# Side-chain swaps in a minibinder against Leptospira RsfS

The target is the ribosomal silencing factor RsfS from Leptospira, possibly just one domain of it.

Target sequence: MNPTHKQNPSTEDILRIIRDIMTDKKCEEVSILNLESVNSYLSYFVICTVNSAVQANAVAREVRKTLKEYKLSHKETDKTGTSATSGWTLLDFGEIIVHIMTPEKREYYNLDRLWRDAKRIEL

The site spans strands bearing aromatic and aliphatic side chains, a helical stretch rich in tyrosine and leucine, and loops with many polar groups. The binder is a 64-residue, three-helix protein that meets it with helices 1 and 3.

Starting binder sequence: SNMRLMTLLIMAAFDLDKEYGLTGDEIKEEIAKEFGLGDDEESQKILKELEKIIKRIQEVVAEQ

Structure prediction before any mutation:
Amino acid sequence: MNPTHKQNPSTEDILRIIRDIMTDKKCEEVSILNLESVNSYLSYFVICTVNSAVQANAVAREVRKTLKEYKLSHKETDKTGTSATSGWTLLDFGEIIVHIMTPEKREYYNLDRLWRDAKRIEL
Amino acid sequence: SNMRLMTLLIMAAFDLDKEYGLTGDEIKEEIAKEFGLGDDEESQKILKELEKIIKRIQEVVAEQ
């Protein structure tokens, strides 16, 4: 990935950066959901499927590192039991929540079905 | 942030519905206790939005 080092990227720019990282790390089933029309507290989910804790950690590390270059901080979520070893990693970047899930967790929470009427963003 | 909170509430609601078979009202009550959501106006707005999502969660789970 070749970031532009922009100081004020648009939301679409950030979503594309995250998707490119996920693609580079060979994540499966990458989905971007715009939830603004279906819930007053939610904006964007980016969801991918990983097959190991090692892959989950690699994706999470690269997303955090890259977005830090654009001055976007994340918030730790481990107090809720989310982690790469649990099969569900959550990264909070404000209006964008990144979900990195094993196939089991992806099916268990089934966010794609829950939000089947949300806009899906194709980048 | 409220987005992170709402997300965590949704995932907790899935857990409670799938693992314990609670009613929607019981799920909402357990989540309010766990996350410290009380009678203040902001907590009640969050819980009202959560209630709508709990109905969707129960529909999704019933379809599985």

Every structure here, and every gain, loss or lack of change, is estimated by computation rather than measured. Each design is made from the best design so far and compared with it, and its swaps carry forward only if it ranks better.

## R4S and I57W

What happens with a smaller residue in binder helix 1 and a bulkier one in helix 3? The design ranks far worse, and both swaps are dropped.

Binder R4 hydrogen-bonds to the backbone of target E76 and lies against T77 and D92. Serine reaches only D92, with which it forms a hydrogen bond. Binder W57 meets target L114, as the isoleucine does, so its large ring finds no new partner. Elsewhere, binder E49 loses its hydrogen bond to target S40. Lost reach or added bulk could be responsible, but the paired swaps cannot be separated.

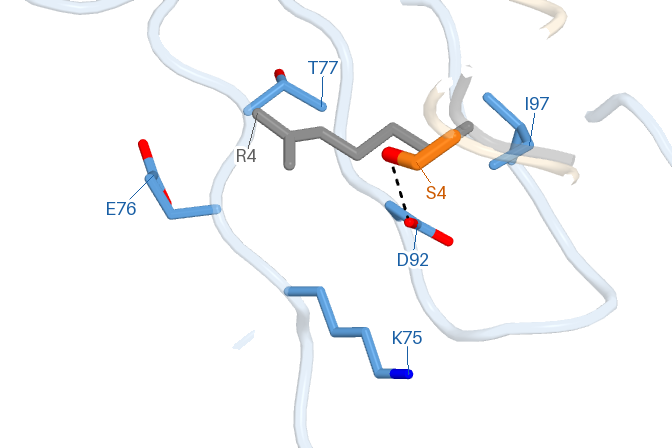
R4S near target K75, E76, T77, D92 and I97, with the old side chain gray, the new one orange and target residues blue. Each close-up shows one of several predicted models, with close polar atoms joined by dashes; the discussion ignores those that don't recur across predictions.

## E59K

Does reversing a charge on binder helix 3 matter? Predicted affinity stays about the same, so E59 remains. Neither glutamate nor lysine holds a lasting contact with the target here, which probably explains the tolerance.

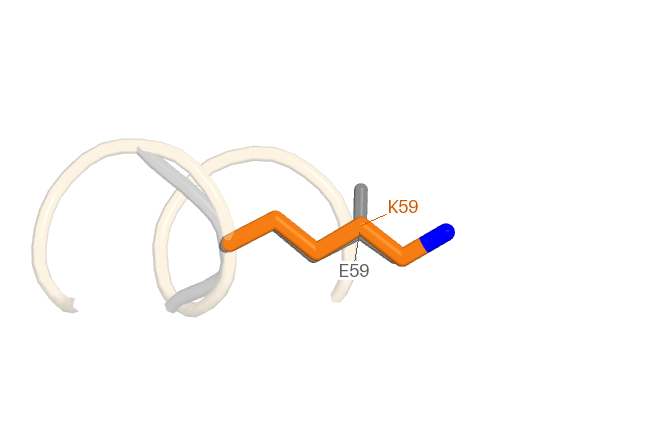
E59K, with no target residue close enough to draw.

## D15S

How does serine compare with aspartate at binder position 15? The two rank about equally, and D15 stays.

The aspartate, on helix 1, hydrogen-bonds to target Y108 and Y109, whereas serine only grazes them. One possible reading is that these bonds repay little more than the cost of drawing a carboxylate out of water.

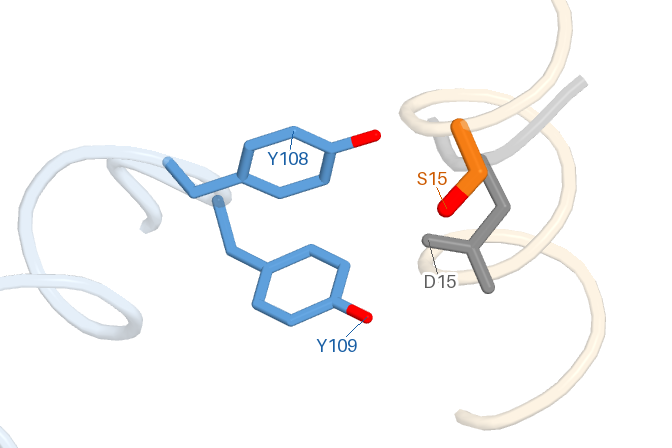
D15S beside target Y108 and Y109.

## M3Q and K45R

What do glutamine in binder helix 1 and arginine in helix 3 do together? The modelled interaction is essentially unchanged, and neither is kept.

Binder M3 lies against target L42, S43, Y44, F45, E95, I96 and I97. Glutamine still touches L42, S43 and I97, and its amide hydrogen-bonds to the target backbone at S43, Y44, G94 and E95. Trading nonpolar contact for polar bonds may simply break even. At binder position 45, either side chain just brushes target Y41.

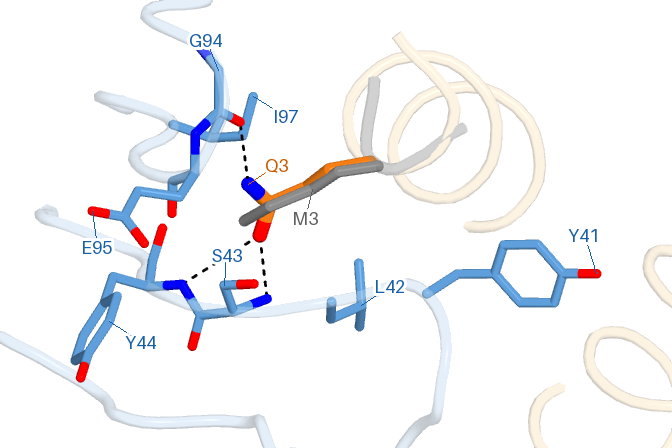
M3Q among target Y41, L42, S43, Y44, G94, E95 and I97.

## T7H

How does a histidine ring fare at position 7 of binder helix 1? Predicted affinity falls, so T7 stays.

Threonine rests on target F45, while histidine also reaches W88, L90 and H99 on the strands. Other contacts shift: binder R4 gains a salt bridge to target D78, for example, and binder F14 leaves target L114. A bulky polar ring may be costly to bury on this largely nonpolar surface, or may nudge the helix out of place. A longer list of neighbors need not mean a better fit.

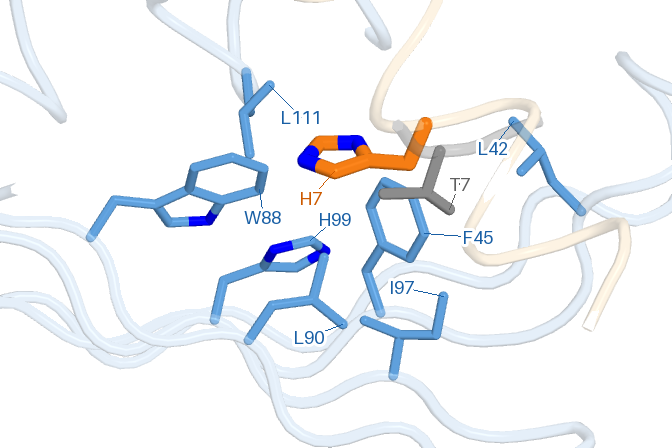
T7H with target residues including F45, W88, L90 and H99.

## M3A

What follows from trimming binder M3 to a methyl group? The modelled interaction gets stronger, and M3A is carried forward.

Of methionine's broad set of target neighbors, alanine retains only I97. Nearby, however, binder S1 gains a hydrogen bond to target D92, and binder T7 reaches target L90. The small residue may let the start of helix 1 settle with less crowding. Those same gains also appear in the M3Q and K45R design, so they cannot be the whole explanation.

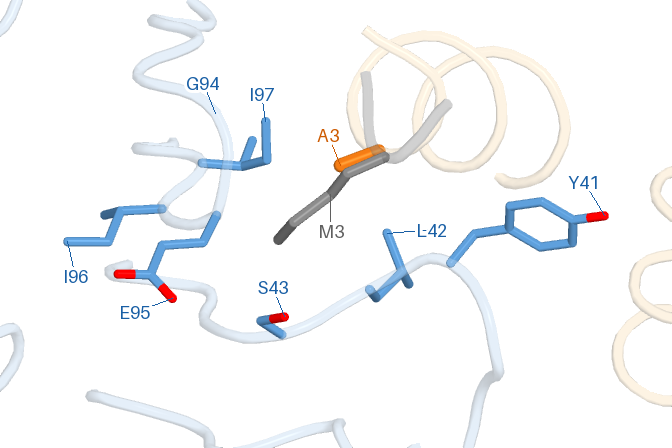
M3A with target residues including L42, S43, E95, I96 and I97.

## M11F

Does an aromatic side chain at binder position 11 change the prediction? The ranking hardly moves, and M11 is retained.

From helix 1, methionine nestles against target W88, Y109 and L111. Phenylalanine keeps these and adds H99 and M101, while binder D15 loses its hydrogen bond to target Y108. This patch seems to accept either a flexible hydrophobic chain or a rigid ring.

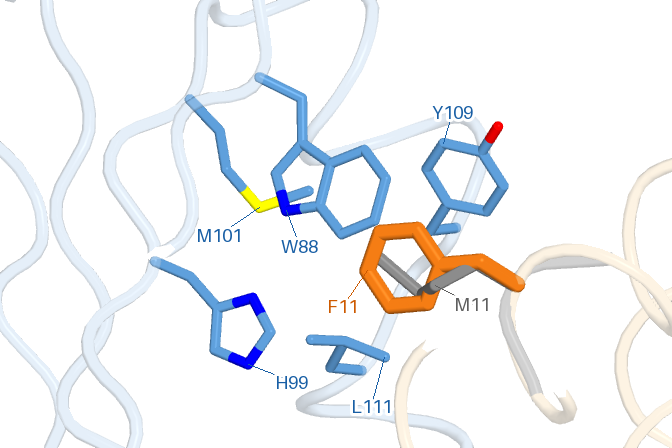
M11F among target W88, H99, M101, Y109 and L111.

## I46M and L50F

What comes of exchanging two hydrophobic residues on binder helix 3? Predicted affinity rises, and both swaps join M3A in the best design so far.

Binder I46 leans on target Y41. Methionine preserves that contact and adds a hydrogen bond to Y41 through its own backbone, while binder E49 shifts its packing from target S40 to N39. Position 50 has no stable target contact as either leucine or phenylalanine, so any effect there is probably internal to the binder. The pair may seat the helix better against the target loop, though neither swap can be credited alone.

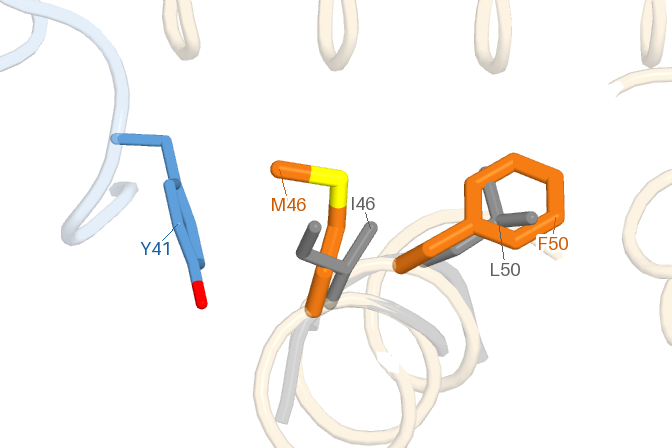
I46M and L50F with target Y41.

## L22M and E29A

Do swaps in a binder loop and helix 2 register at the interface? The design ranks about the same, and both are set aside.

Neither position engages the target before or after. Binder E19 gains a hydrogen bond to target Y108 and binder R4 loses its bond to the backbone of target E76, with no evident net effect.

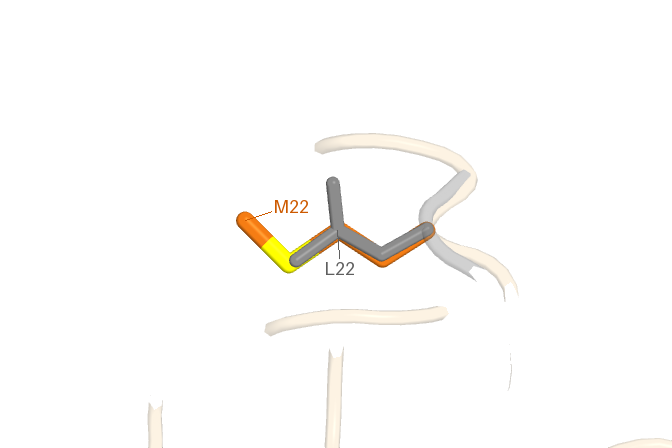
L22M, with no target residue within drawing range.

## E34Q and K45R

What if binder helix 2 loses a negative charge while K45 becomes arginine? Predicted affinity holds steady, so neither swap is adopted.

Binder position 34 has no regular target partner as acid or amide. Arginine at position 45 keeps lysine's charge and its marginal contact with target Y41, leaving the chemistry of the interface much as it is.

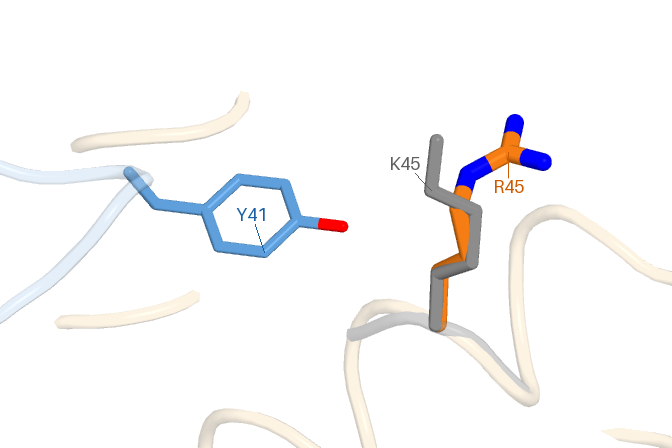
K45R beside target Y41.

## K45R

How does K45R behave by itself? It leaves the modelled interaction about as strong as before, and the binder keeps K45.

Arginine's flat guanidinium group can stack on aromatic rings, but here it only skims target Y41, as lysine does. It probably sits too far toward the rim to use that ability.

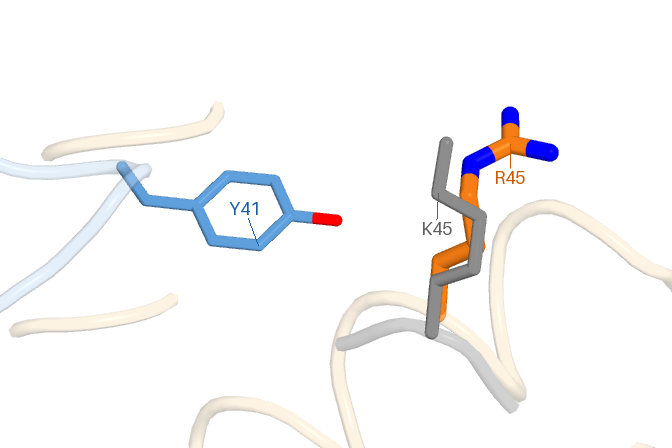
The single swap K45R, with target Y41.

## E42Q and K45R

And if K45R comes with the removal of a nearby acid on binder helix 3? There is no appreciable change in rank, and neither swap goes forward.

Both positions remain on the fringe of target Y41. Binder E49 picks up packing with target S40, and binder R56 with target R116, but these additions bring no predicted benefit.

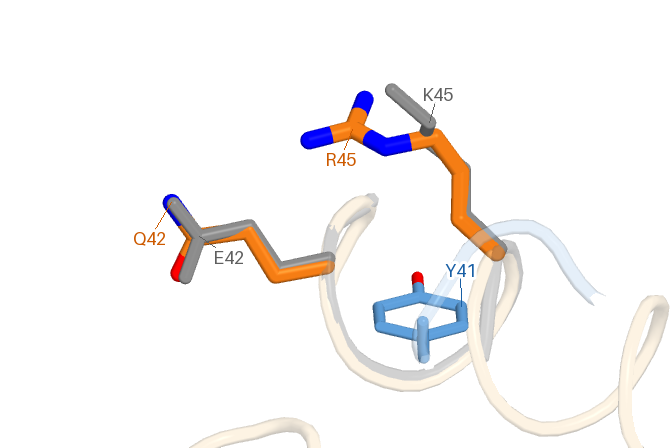
E42Q and K45R near target Y41.

## E29A

What does alanine at binder position 29 do alone? Predicted affinity is much the same, and E29 stays. Alanine generally favors helices, but this spot on helix 2 makes no sustained contact with the target in either form.

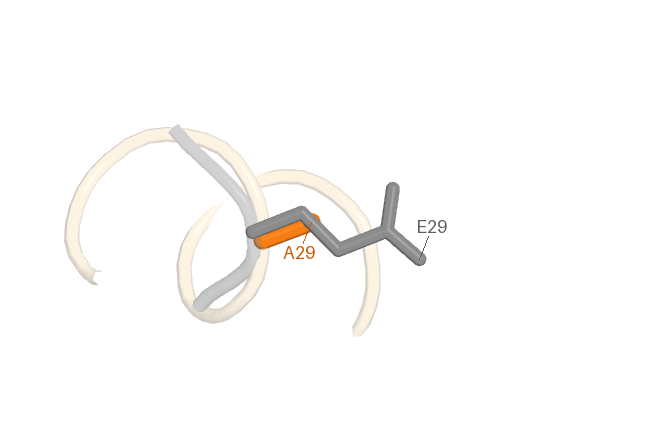
E29A, with no target residue near enough to show.

## N2L and L22M

How does the binder respond to leucine at the start of helix 1 and methionine in the loop? It ranks level with the best design so far, which is retained.

Binder N2 and its replacement both lie against target Y41, and position 22 stays out of the interface. A nonpolar side chain might seem a natural partner for the tyrosine ring, yet this pair shows no advantage from it.

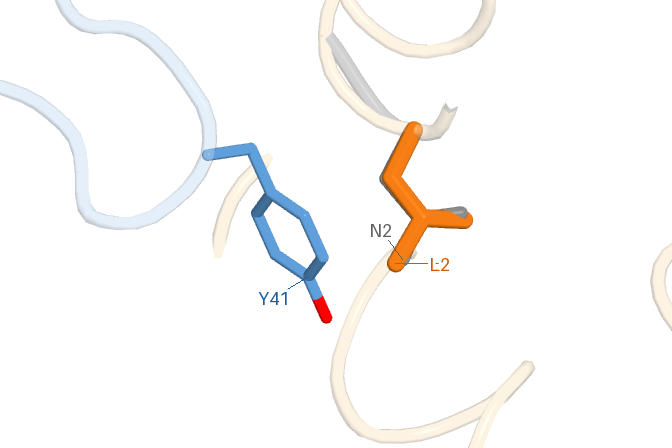
N2L beside target Y41.

## N2L and A3Q

What happens when N2L is paired with glutamine at binder position 3? The modelled interaction gets weaker, and both swaps are discarded.

Binder L2 again meets target Y41. Where A3 touches only target I97, glutamine adds L42 and S43 and hydrogen-bonds to the backbone of S43, Y44, G94 and E95. Meanwhile, binder E49 loses its contact with target N39 and its bond to the S40 backbone.

Because N2L is neutral alongside L22M, suspicion falls on A3Q, although it is not tested alone. A preference for small size would fit every variant at position 3: the glutamine designs roughly match methionine and trail alanine.

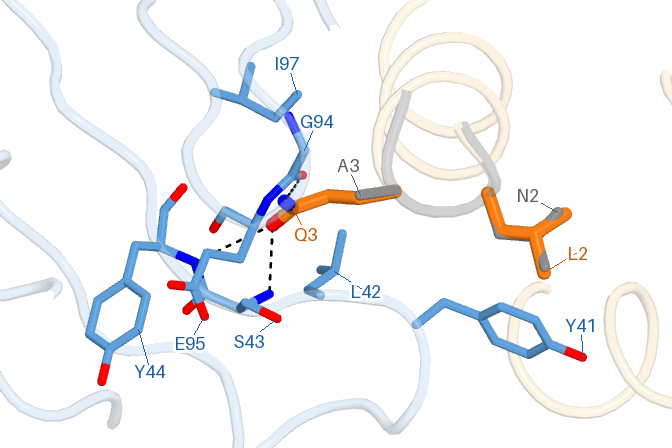
A3Q and N2L with target Y41, L42, S43, Y44, G94, E95 and I97.

## E42Q

Does neutralizing binder E42 have an effect on its own? The ranking is practically unchanged, so the glutamate remains. Acid and amide alike make only glancing contact with target Y41, suggesting that this charge matters little.

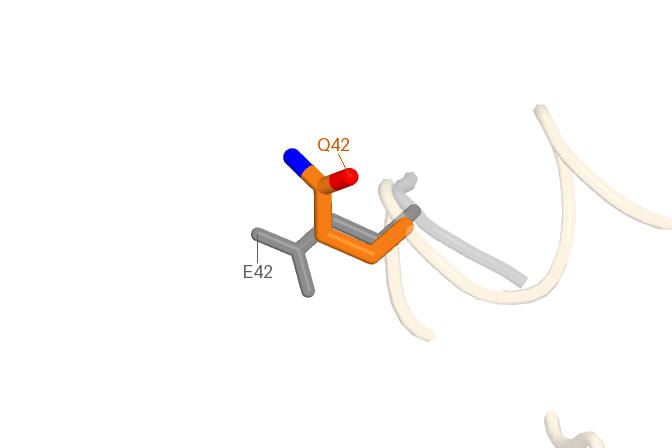
E42Q, with no target residue close enough to be included.

## D25K

What does a charge reversal on binder helix 2 bring? Predicted affinity neither rises nor falls appreciably, and D25 is kept. Neither side chain has a consistent partner on the target, so the charge is probably felt mostly by solvent.

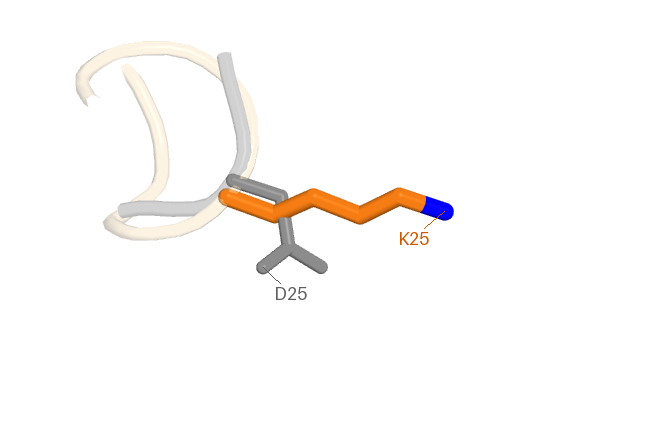
D25K, with no target residue near enough to appear.

## I10V and K18Y

What is the effect of shortening I10 and making K18 aromatic, both on binder helix 1? The design ranks better, and both swaps are kept.

Binder I10 rests against target W115, whereas valine gives up that contact and only brushes L114. Binder K18 lies along target Y108, and tyrosine maintains the contact while adding a hydrogen bond to the Y108 backbone. Binder V60 also loses touch with target N110. Tyrosine offers both a ring for packing and a hydroxyl for bonding, while valine might ease crowding, but their separate contributions are unknown.

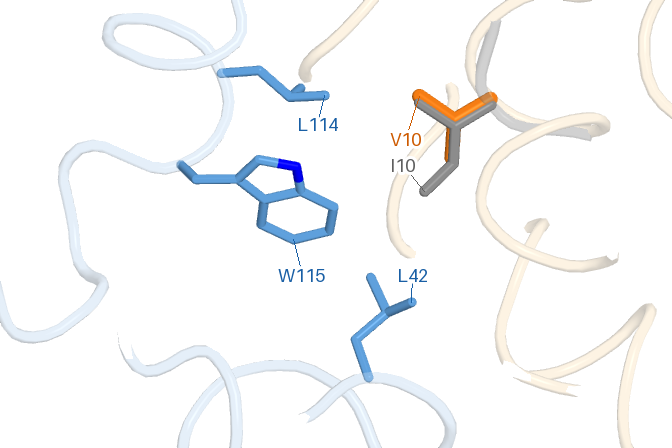
I10V near target L42, L114 and W115.

## The resulting binder

The best design overall carries M3A, I10V, K18Y, I46M and L50F. It ranks far better than the start and its predicted interface is confident, though whether it really binds is unknown.

Final binder sequence: SNARLMTLLVMAAFDLDYEYGLTGDEIKEEIAKEFGLGDDEESQKMLKEFEKIIKRIQEVVAEQ

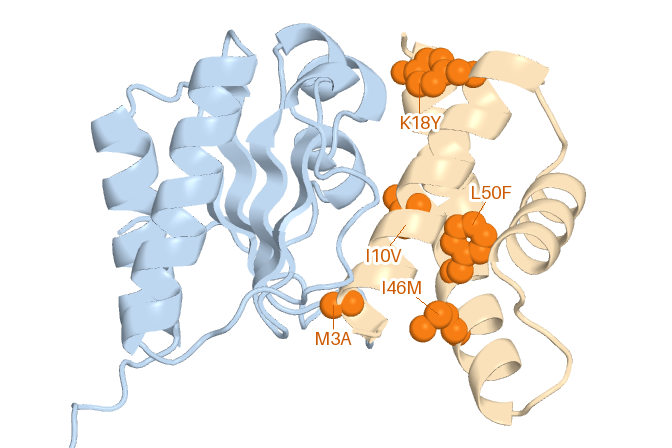
The whole final complex, with the target pale blue, the binder pale orange and side chains that differ from the start as orange spheres.

## What this target wants from a binder

Along binder helix 1, the predictions favor compact side chains facing the target's strands: A3 against I97, and T7 against F45 and L90. Larger hydrophobic residues follow, with methionine or phenylalanine at binder position 11 meeting target W88, Y109 and L111, and binder F14 meeting target Y109 and L114. Near one end, binder R4 forms a salt bridge with target D78. Near the other, binder Y18, favored together with V10, packs and hydrogen-bonds with target Y108.

On helix 3, the predictions favor binder M46 against target Y41, in combination with binder F50. Binder I53, I57 and V60 give target L114 an aliphatic cover. Around them, binder E49 hydrogen-bonds to target S40, and binder R56 and E63 pair with target D117 and R113, respectively. These aliphatic and polar roles are read from the modelled structure, with no single swap to test them.

The predictions argue against long side chains at binder position 3, histidine at position 7, and the combination of R4S with I57W. They show little return from changing charges away from the interface, and extra contacts or hydrogen bonds alone do not ensure higher predicted affinity.